The starting design is a 66-residue minibinder modelled against a DUF2283 domain-containing protein from unclassified Candidatus Micrarchaeota. Its fourth strand pairs with a target strand, flanked by contacts from its loops and helix.

Target sequence: MNRMQYDEDSDSLYVTISAKPAYLTAEISPRIGVDVTAEGRPVGVEILEASKVVSDLLQRKVERSEVKRLLCRINEDDAIYLNFTLGSEHAALALPKAYKSPIL

Starting design: MIIEFIIDKYRIIIDIDPDGEYIKVSARYYDGGPNSKRVMVIYNVKEFDKSIEEMIKIAIKGLQQQ

This is the structural model for those sequences.
């Protein structure tokens, strides 16, 4: 299942974790927001300036044309791991399984 | 602020943004080549319910699963 949608023009990447409806978005960094349910469970991740975020993850400059070929596999353990693959290169972004906030 | 150190066979980097609102912890194998996997954990401090030690463990576990 392709869990990613990438818009090259805006350099915006969305990764779907589950089909449950989002209640709000928690900003975990300036370029990364996590859509969560009312209970604080992640359902999606929006990544802005995705070429720069992926460049940081892979520790090399990654162009938007390369981001179009990025693959993502999700596994859940102590955290939710977004496992990115670009050819032979691999990196993961880990998210907490639940967000606790009075705002949520 | 960046804090970098080695635990066992892992290189750990802790990056705290200037305003202290975001904490980024990443792990990789210390002797890994240029294509070695990196696992990154990012928490916003107002959303954060785990210690930095727990973040390090999550990052390392992500390396061990592959």
């Amino acid at each position: 299942m392709n869990r990613m949608q990438y818009d090259e023009d805006s350099d915006s990447l969305y990764v779907t974790i589950s089909a449950k409806p989002a209640y709000l978005t928690a900003e975990i960094s300036p370029r990364i927001g996590v859509d969560v349910t009312a209970e604080g469970r992640p359902v999606g991740v929006e990544i802005l300036e995705a070429s720069k975020v992926v460049s940081d993850l892979l520790q090399r400059k990654v162009e938007r044309s390369e981001v179009k070929r990025l693959l993502c596999r999700i596994n859940e353990d102590d955290a939710i791991y977004l496992n990115f693959t670009l050819g032979s290169e691999h990196a993961a972004l880990a998210l907490p399984k639940a967000y606790k906030s009075p705002i949520l | 602020m960046i804090i970098e150190f080695i635990i066992d066979k892992y290189r750990i980097i802790i990056d705290i943004d200037p305003d202290g609102e975001y904490i980024k912890v990443s792990a990789r194998y210390y002797d890994g080549g240029p294509n070695s996997k990196r696992v990154m954990v990012i928490y916003n401090v107002k959303e954060f319910d785990k210690s930095i030690e727990e973040m390090i463990k999550i990052a390392i576990k992500g390396l061990q699963q592959q």

All structures and outcomes here are model predictions, untested by experiment. Mutated residues are always the binder's, and their contact partners are the target's.

## Step 1: Strand and helix

Arg38 to Phe and Val41 to Trp alter the pairing strand, and Ile58 to Ser the helix. Arg38 salt-bridges Asp56, Val41 grazes Ala94, and Ile58 rests on Ala79 and Tyr81.

What verdict would you give them? Strongly unfavourable; predicted binding drops sharply, and no reliable pose emerges. Lost charge pairing, crowding or lost packing could each contribute.

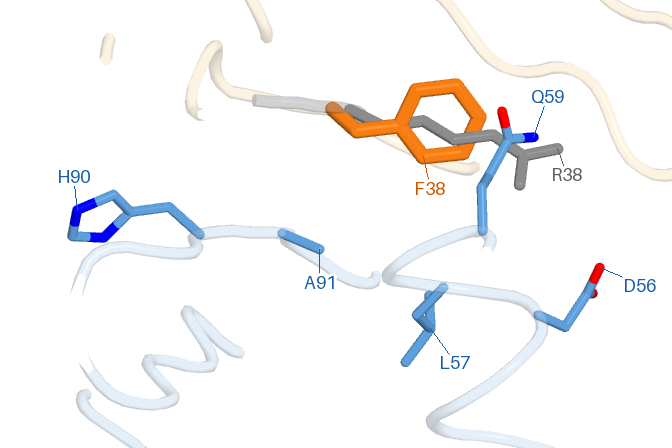
Arg38 to Phe near target Asp56 and Gln59, with the old side chain gray, the new orange and the target blue. Only one of the repeated predictions is pictured each time, with dashes for its possible hydrogen bonds; the text follows the consensus of the predictions, so the two can differ.

## Step 2: Loops and helix

Asn35 to Lys and Glu47 to Tyr change loops, and Lys61 to Arg the helix. Asn35 brushes Glu89, Glu47 touches Ala26 and Tyr99, and Lys61 salt-bridges Asp77 and Asp78.

Could these mutations weaken the interaction? Unlikely; they are predicted to strengthen it, and this becomes the working design. Tyr47 packs against Ala26, Glu27 and Pro102 and bonds to Lys100's backbone, plausibly helped by its broad ring. Arg61 keeps the Asp77 bridge, while Lys35 makes no lasting contact.

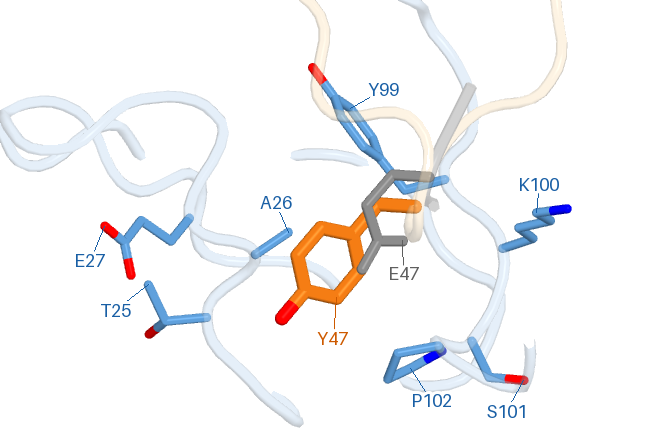
Glu47 to Tyr among target Ala26, Glu27 and Pro102.

## Step 3: Tyr22 and Val39

Tyr22 to Ile replaces a loop residue lying along Glu27 to Pro30. Val39 to Trp enlarges a strand residue touching Ala92.

Does this make a better binder? No, a far worse one is predicted. Ile22 loses contact, Trp39 meets Leu57, and the binder shifts, breaking Arg38's bonds to Asp56. Tryptophan may be too bulky here.

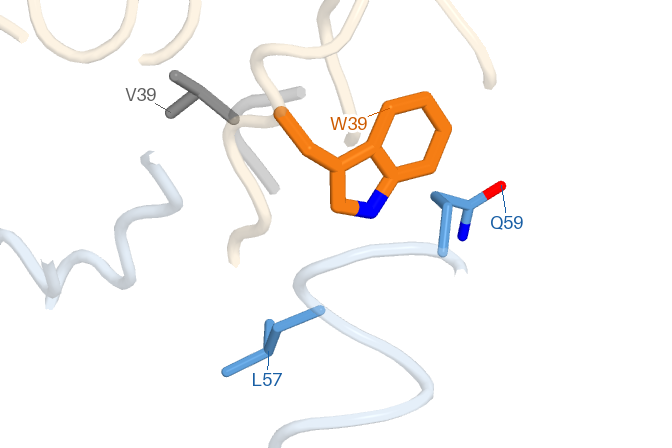
Val39 to Trp near target Leu57 and Gln59, with the old binder laid onto the new pose.

## Step 4: Mid-strand and helix

Val39 to Ile, Met40 to Gly and Arg61 to Lys come together. Val39 touches Ala92, Met40 packs on Leu57 and pairs with Ala92 and Ala94, and Arg61 bridges Asp77.

What is your verdict? Unfavourable; predicted binding falls. Lys61 bridges both aspartates, but the pose moves: Ile39 reaches Leu57 and Gly40 loses its pairing. Flexible glycine probably loosens the strand.

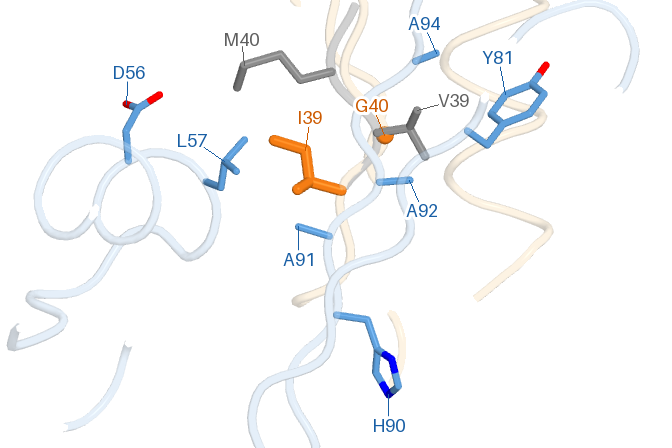
Val39 to Ile and Met40 to Gly near target Leu57 and Ala92.

## Step 5: Three similar side chains

The mutations are Ile7 to Leu in the first strand, Phe48 to Tyr in a loop, and Ile58 to Val. Ile7 has no target partner, Phe48 touches Pro96, and Ile58 touches Ala79 and Tyr81.

Could they weaken binding? Unlikely; it is predicted to stay similar, so the working design stands. Tyr48 keeps Pro96 and Val58 keeps Tyr81, which may suffice even though Arg38's salt bridge disappears.

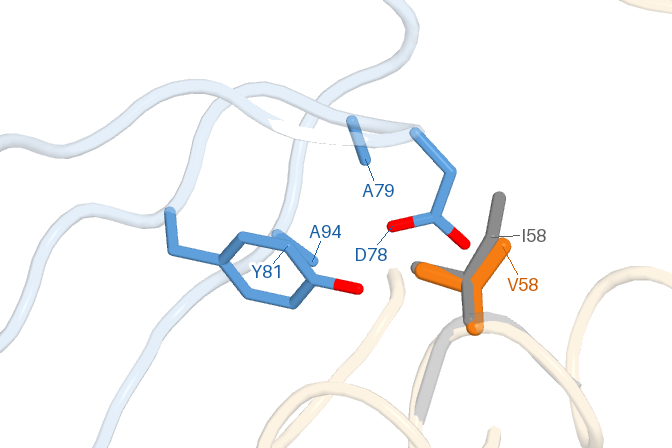
Ile58 to Val beside target Ala79 and Tyr81.

## Step 6: Changing charges

Arg38 to Glu accompanies two loop mutations, Val45 to Ile and Tyr47 to Arg. Arg38 bridges Asp56, Val45 skims Lys100, and Tyr47 contacts Ala26, Glu27, Lys100 and Pro102.

Is this a better binder? No, it is predicted to be much worse. Glu38 keeps only backbone bonds and may repel Asp56. Arg47 still packs but loses the Lys100 backbone bond, and Ile45 touches nothing steadily.

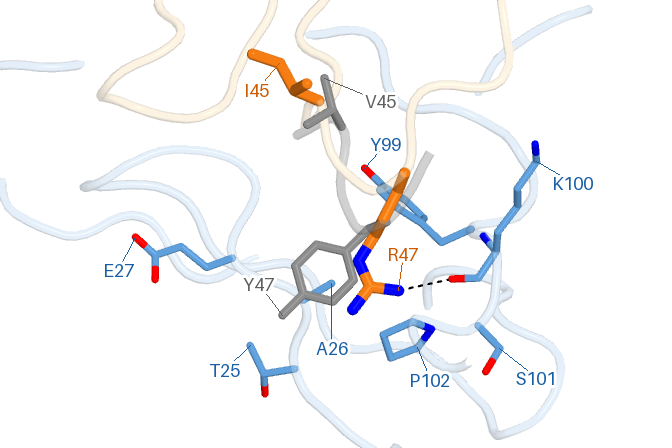
Tyr47 to Arg and Val45 to Ile near target Tyr99 and Lys100.

## Step 7: Strand, loop and helix end

Arg38 to Thr joins Asp49 to Trp in a loop and Gln65 to Ile in the helix. Arg38 holds Asp56, Asp49 grazes Lys100, and Gln65 hydrogen-bonds to Asn75 and Asp77.

How would you judge these? Unfavourable; computed binding declines. Thr38 keeps only backbone bonds, Ile65 merely packs on Asp77 and Tyr81, and Trp49 finds no partner. Lost polar contacts are a likely cost.

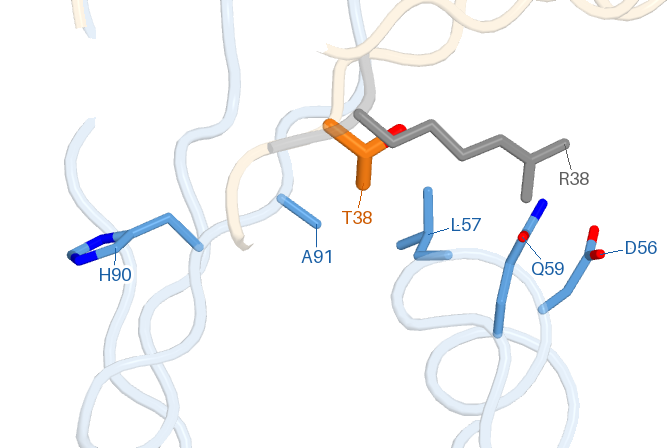
Arg38 to Thr near target Asp56 and Gln59.

## Step 8: Two isoleucines

Ile42 to Ala trims a strand residue touching Ile28 and Leu93. Ile58 to Leu reshapes the contact with Ala79 and Tyr81.

Might the interaction weaken? Probably not; the prediction is about level, and neither mutation is kept. Ala42 only brushes the target, while Leu58 packs on Asp78 and Ala79 and keeps the backbone bond to Tyr81. Bulk at 42 seems dispensable.

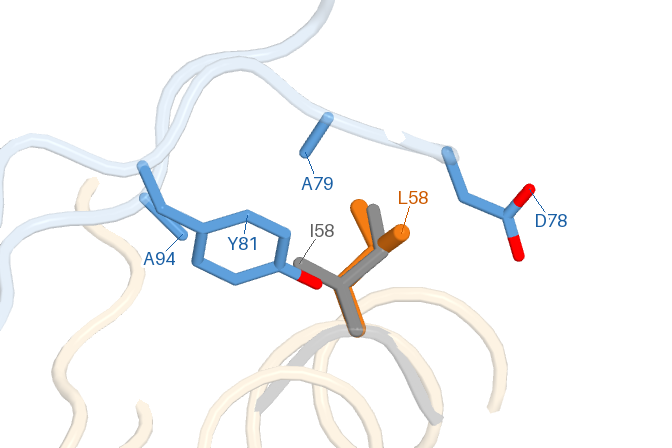
Ile58 to Leu beside target Asp78, Ala79 and Tyr81.

## Step 9: Phe48 and Arg61

Phe48 to Asn replaces the ring on Pro96, and Arg61 to Met the charge paired with Asp77.

Does the binder improve? No, it is predicted to worsen greatly. Asn48 touches Pro96 and Tyr99, Met61 touches only Asp78, and a shifted pose separates Arg38 from Asp56. The target's acidic loop probably favors a positive partner.

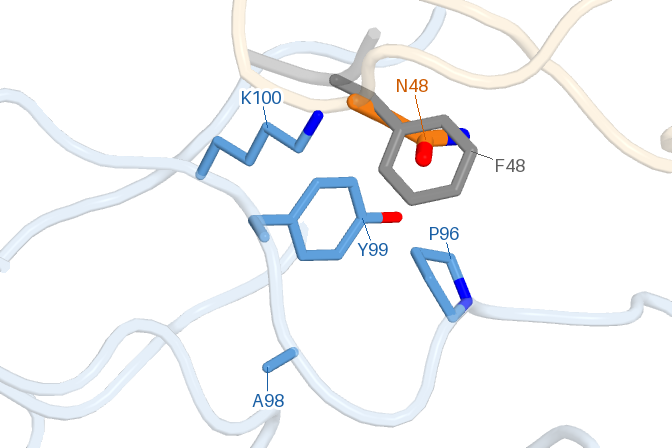
Phe48 to Asn near target Pro96 and Tyr99.

## Step 10: Gly20 and Val41

Gly20 to Glu changes a loop residue without target contacts. Val41 to Ile extends a strand residue just reaching Ala94.

What verdict fits? Favourable; predicted binding rises, and both mutations enter the working design. Ile41 packs on Ala94, perhaps filling a small gap with its extra carbon, while Glu20 grazes Pro30.

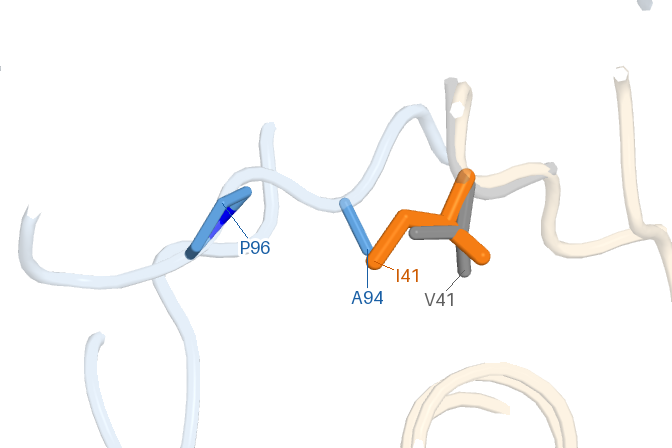
Val41 to Ile beside target Ala94 and Pro96.

## Step 11: Neighbouring rings

Tyr47 to Gly removes a ring contacting Ala26 through Ile28, Tyr99 and Pro102. Phe48 to Tyr adds a hydroxyl near Pro96.

Could this weaken binding? Yes, severely in the prediction, with no dependable pose. Since Tyr48 is tolerated in step 5, losing Tyr47 is the likelier cause.

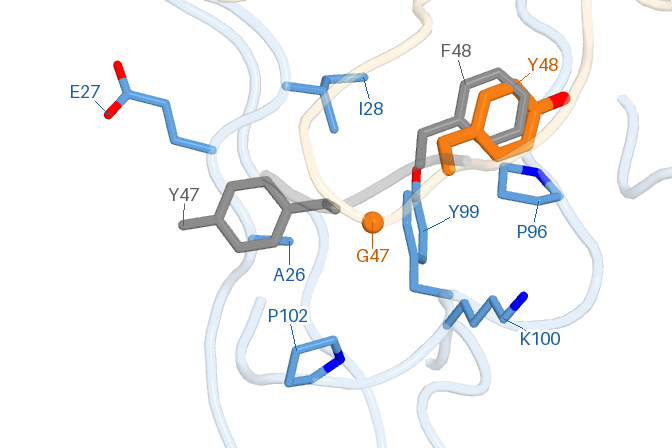
Tyr47 to Gly and Phe48 to Tyr near target Ala26, Pro96 and Pro102.

## Step 12: Loops and tail

Lys37 to Pro and Lys50 to Ser alter loops, and Gln66 to Met the tail. Lys37 bonds to Asn83 and touches His90, Lys50 has no partner, and Gln66 skims Arg73.

Do they make a better binder? Yes, according to the prediction, and all join the working design. Met66 lies across His90, Ala91 and Ala92, while Pro37 and Ser50 make little or no contact. The new nonpolar packing may outweigh losing Arg38's salt bridge.

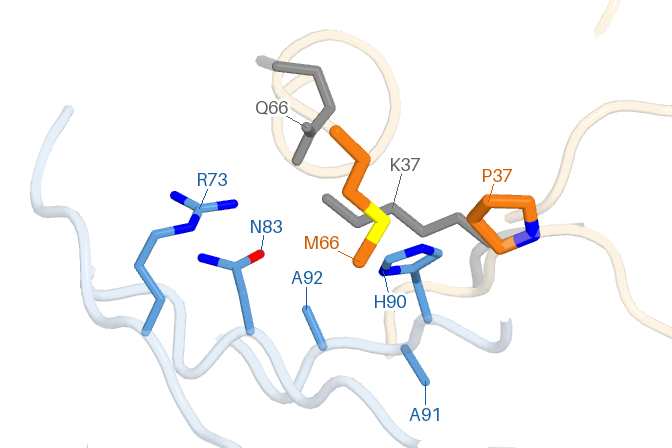
Gln66 to Met and Lys37 to Pro near target Asn83, His90 and Ala92.

## Step 13: Tyr30 and Glu54

Tyr30 to Lys in a loop and Glu54 to Arg in the helix replace residues with no steady target contact.

What would your verdict be? Favourable; modelled binding goes up, giving a new working design. Lys30 remains uninvolved and Arg54 only brushes Asp78. Positive charge may suit that acidic loop, but the contacts explain little.

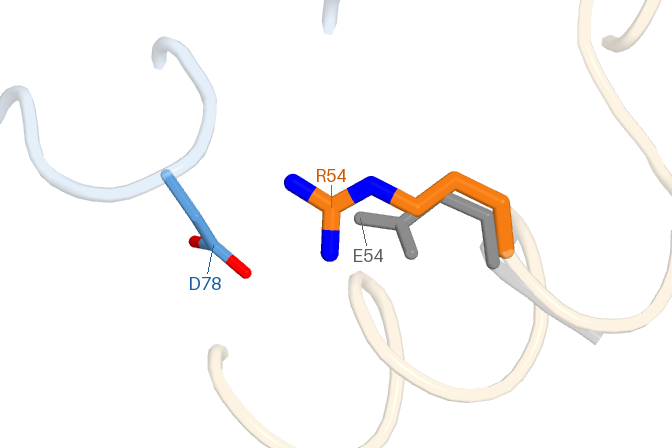
Glu54 to Arg near target Asp78.

## Step 14: Lys35 and the helix

The mutations are Lys35 to Glu, Ile58 to Glu and Arg61 to Trp. Lys35 now touches Glu89, Ile58 sits on Ala79 and Tyr81, and Arg61 bridges Asp77.

Could the interaction suffer? Yes, a steep loss is predicted, without a trustworthy pose. Adding acids and removing a positive charge near target acids probably causes repulsion.

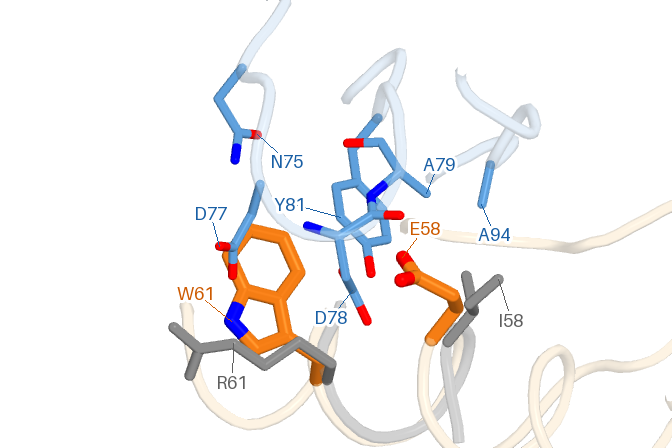
Ile58 to Glu and Arg61 to Trp near target Asp77 and Tyr81, with the variant laid onto the earlier pose.

## Step 15: Two arginines

Arg28 to Tyr changes a third-strand residue grazing Leu58 and Gln59. Arg38 to Ala removes a side chain bonded to the backbones of Asp56 and Leu57.

Is the binder better? No, the prediction is worse. Tyr28 packs on Gln59, but Ala38 retains only its pairing with Ala92. Arginine's hydrogen bonds seem valuable even without a salt bridge.

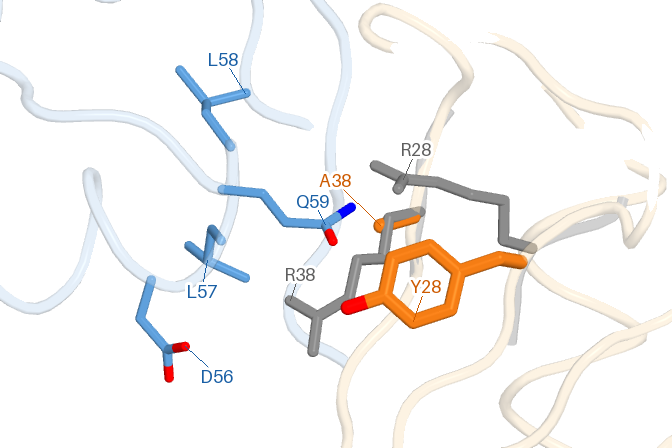
Arg38 to Ala and Arg28 to Tyr near target Asp56 and Gln59.

## Step 16: Two loop positions

Tyr22 to Phe alters the ring on Ser29 and Pro30, and Asp49 to Ser a faint contact with Lys100.

How would you rate them? Neutral; predicted binding is flat, and the working design stays. Both contacts persist, suggesting that Tyr22's hydroxyl matters little.

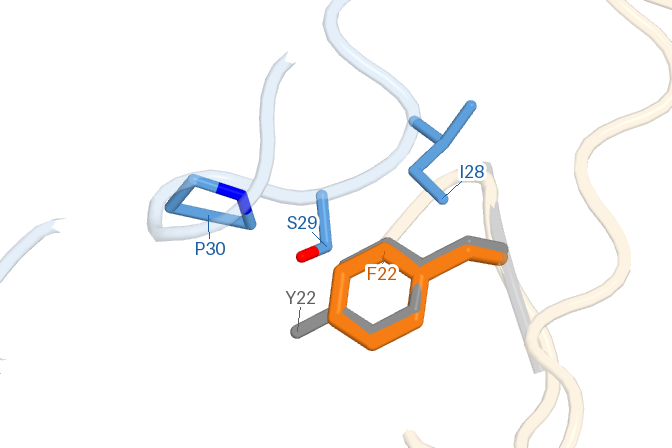
Tyr22 to Phe beside target Ser29 and Pro30.

## Step 17: Two loops and Gln65

Lys35 to Asn, Tyr47 to Asp and Gln65 to Met come together. Lys35 touches Glu89, Tyr47 spans from Ala26 to Pro102, and Gln65 bonds to Asn75 and Asp77.

Could they weaken binding? Yes, greatly, as modelled. Asp47 keeps only Tyr99 and Lys100, Met65 loses the hydrogen bonds, and Asn35 scarcely reaches Glu89. Aspartate is probably too small and charged to replace the ring.

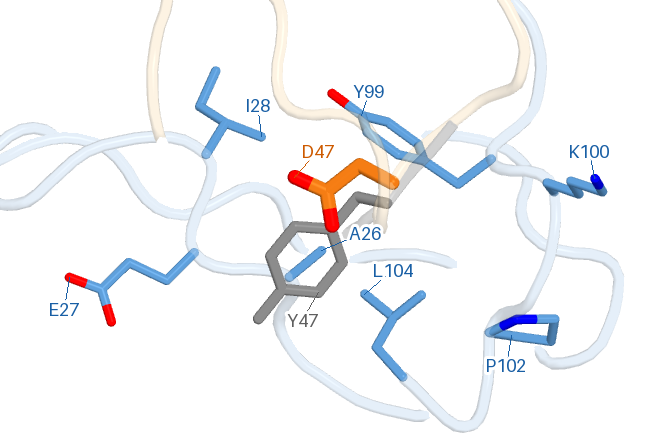
Tyr47 to Asp among target Ala26, Tyr99 and Pro102.

## Step 18: Larger side chains

The mutations are Ile42 to Phe, Gln65 to Arg and Met66 to Tyr. Ile42 touches Ile28 and Ser29, Gln65 bonds to Asn75 and Asp77, and Met66 covers His90 through Ala92.

Does binding improve? No, it is predicted to fall sharply. Yet Phe42 adds Ile32 and Leu93, Arg65 bridges Asp77, and Tyr66 bonds to Asn83. Tyr66 does leave both alanines, and crowding is possible, but the contacts give no clear explanation.

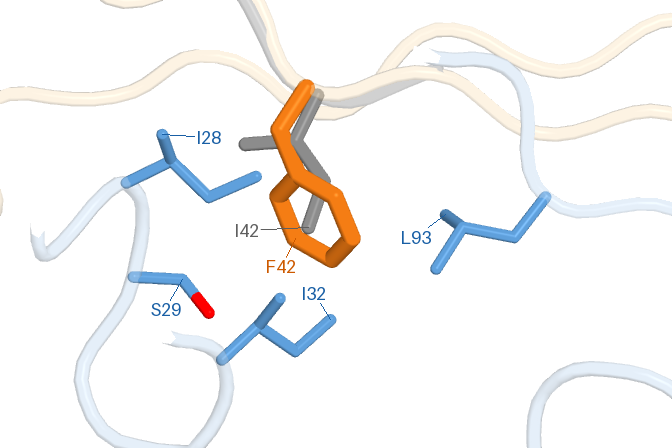
Ile42 to Phe among target Ile28, Ile32 and Leu93.

## Step 19: Arg28, Asn44 and Phe48

Arg28 to Glu joins the loop mutations Asn44 to Gln and Phe48 to His. Arg28 skims Leu58 and Gln59, Asn44 bonds to Ile28's backbone, and Phe48 touches Pro96 and Tyr99.

What verdict would you give? Unfavourable; expected binding drops. Glu28 only grazes Gln59, His48 loses Tyr99, and Gln44 loses the hydrogen bond, perhaps through its extra length.

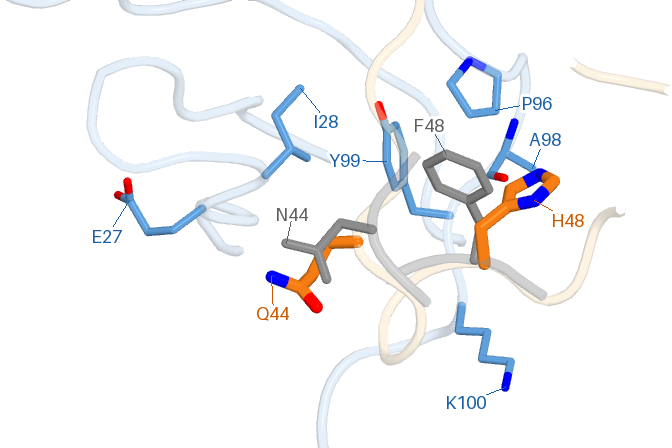
Phe48 to His and Asn44 to Gln near target Ile28, Pro96 and Tyr99.

## What this target wants

The best design comes from step 13, carries the mutations of steps 2, 10, 12 and 13, and is predicted to bind far better than the start.

Final design: MIIEFIIDKYRIIIDIDPDEEYIKVSARYKDGGPKSPRVMIIYNVKYFDSSIERMIKIAIRGLQQM

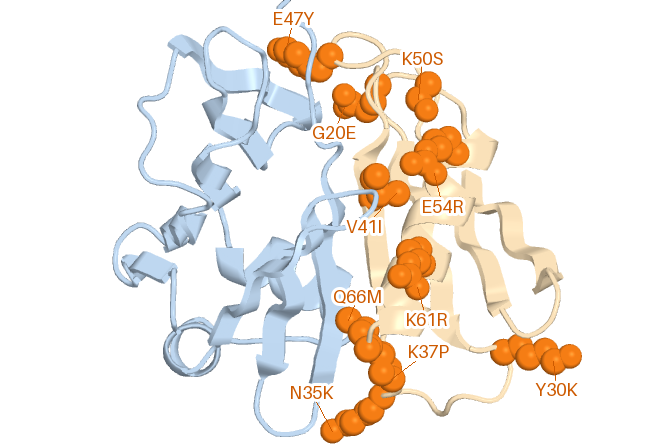
The final complex, with the target pale blue, the binder pale orange and changed side chains as orange spheres.

Mutations always come in groups here, so individual preferences are inferences. The predictions favor a binder strand paired with target His90 through Ala94, carrying arginine at 38 to hydrogen-bond to the target's helix and moderate nonpolar side chains at 39 to 41. In the binder's loops, they favor tyrosine at 47, aromatic rings at 22 and 48, and asparagine at 44, with methionine at 66 in the tail.

Along the binder's helix, they favor an aliphatic residue at 58 near target Tyr81, a positive charge at 61 facing target Asp77, and glutamine at 65. They disfavor glycine or large rings in the pairing strand, acids facing the target's acidic patches, and giving up the binder's Arg38 or Tyr47.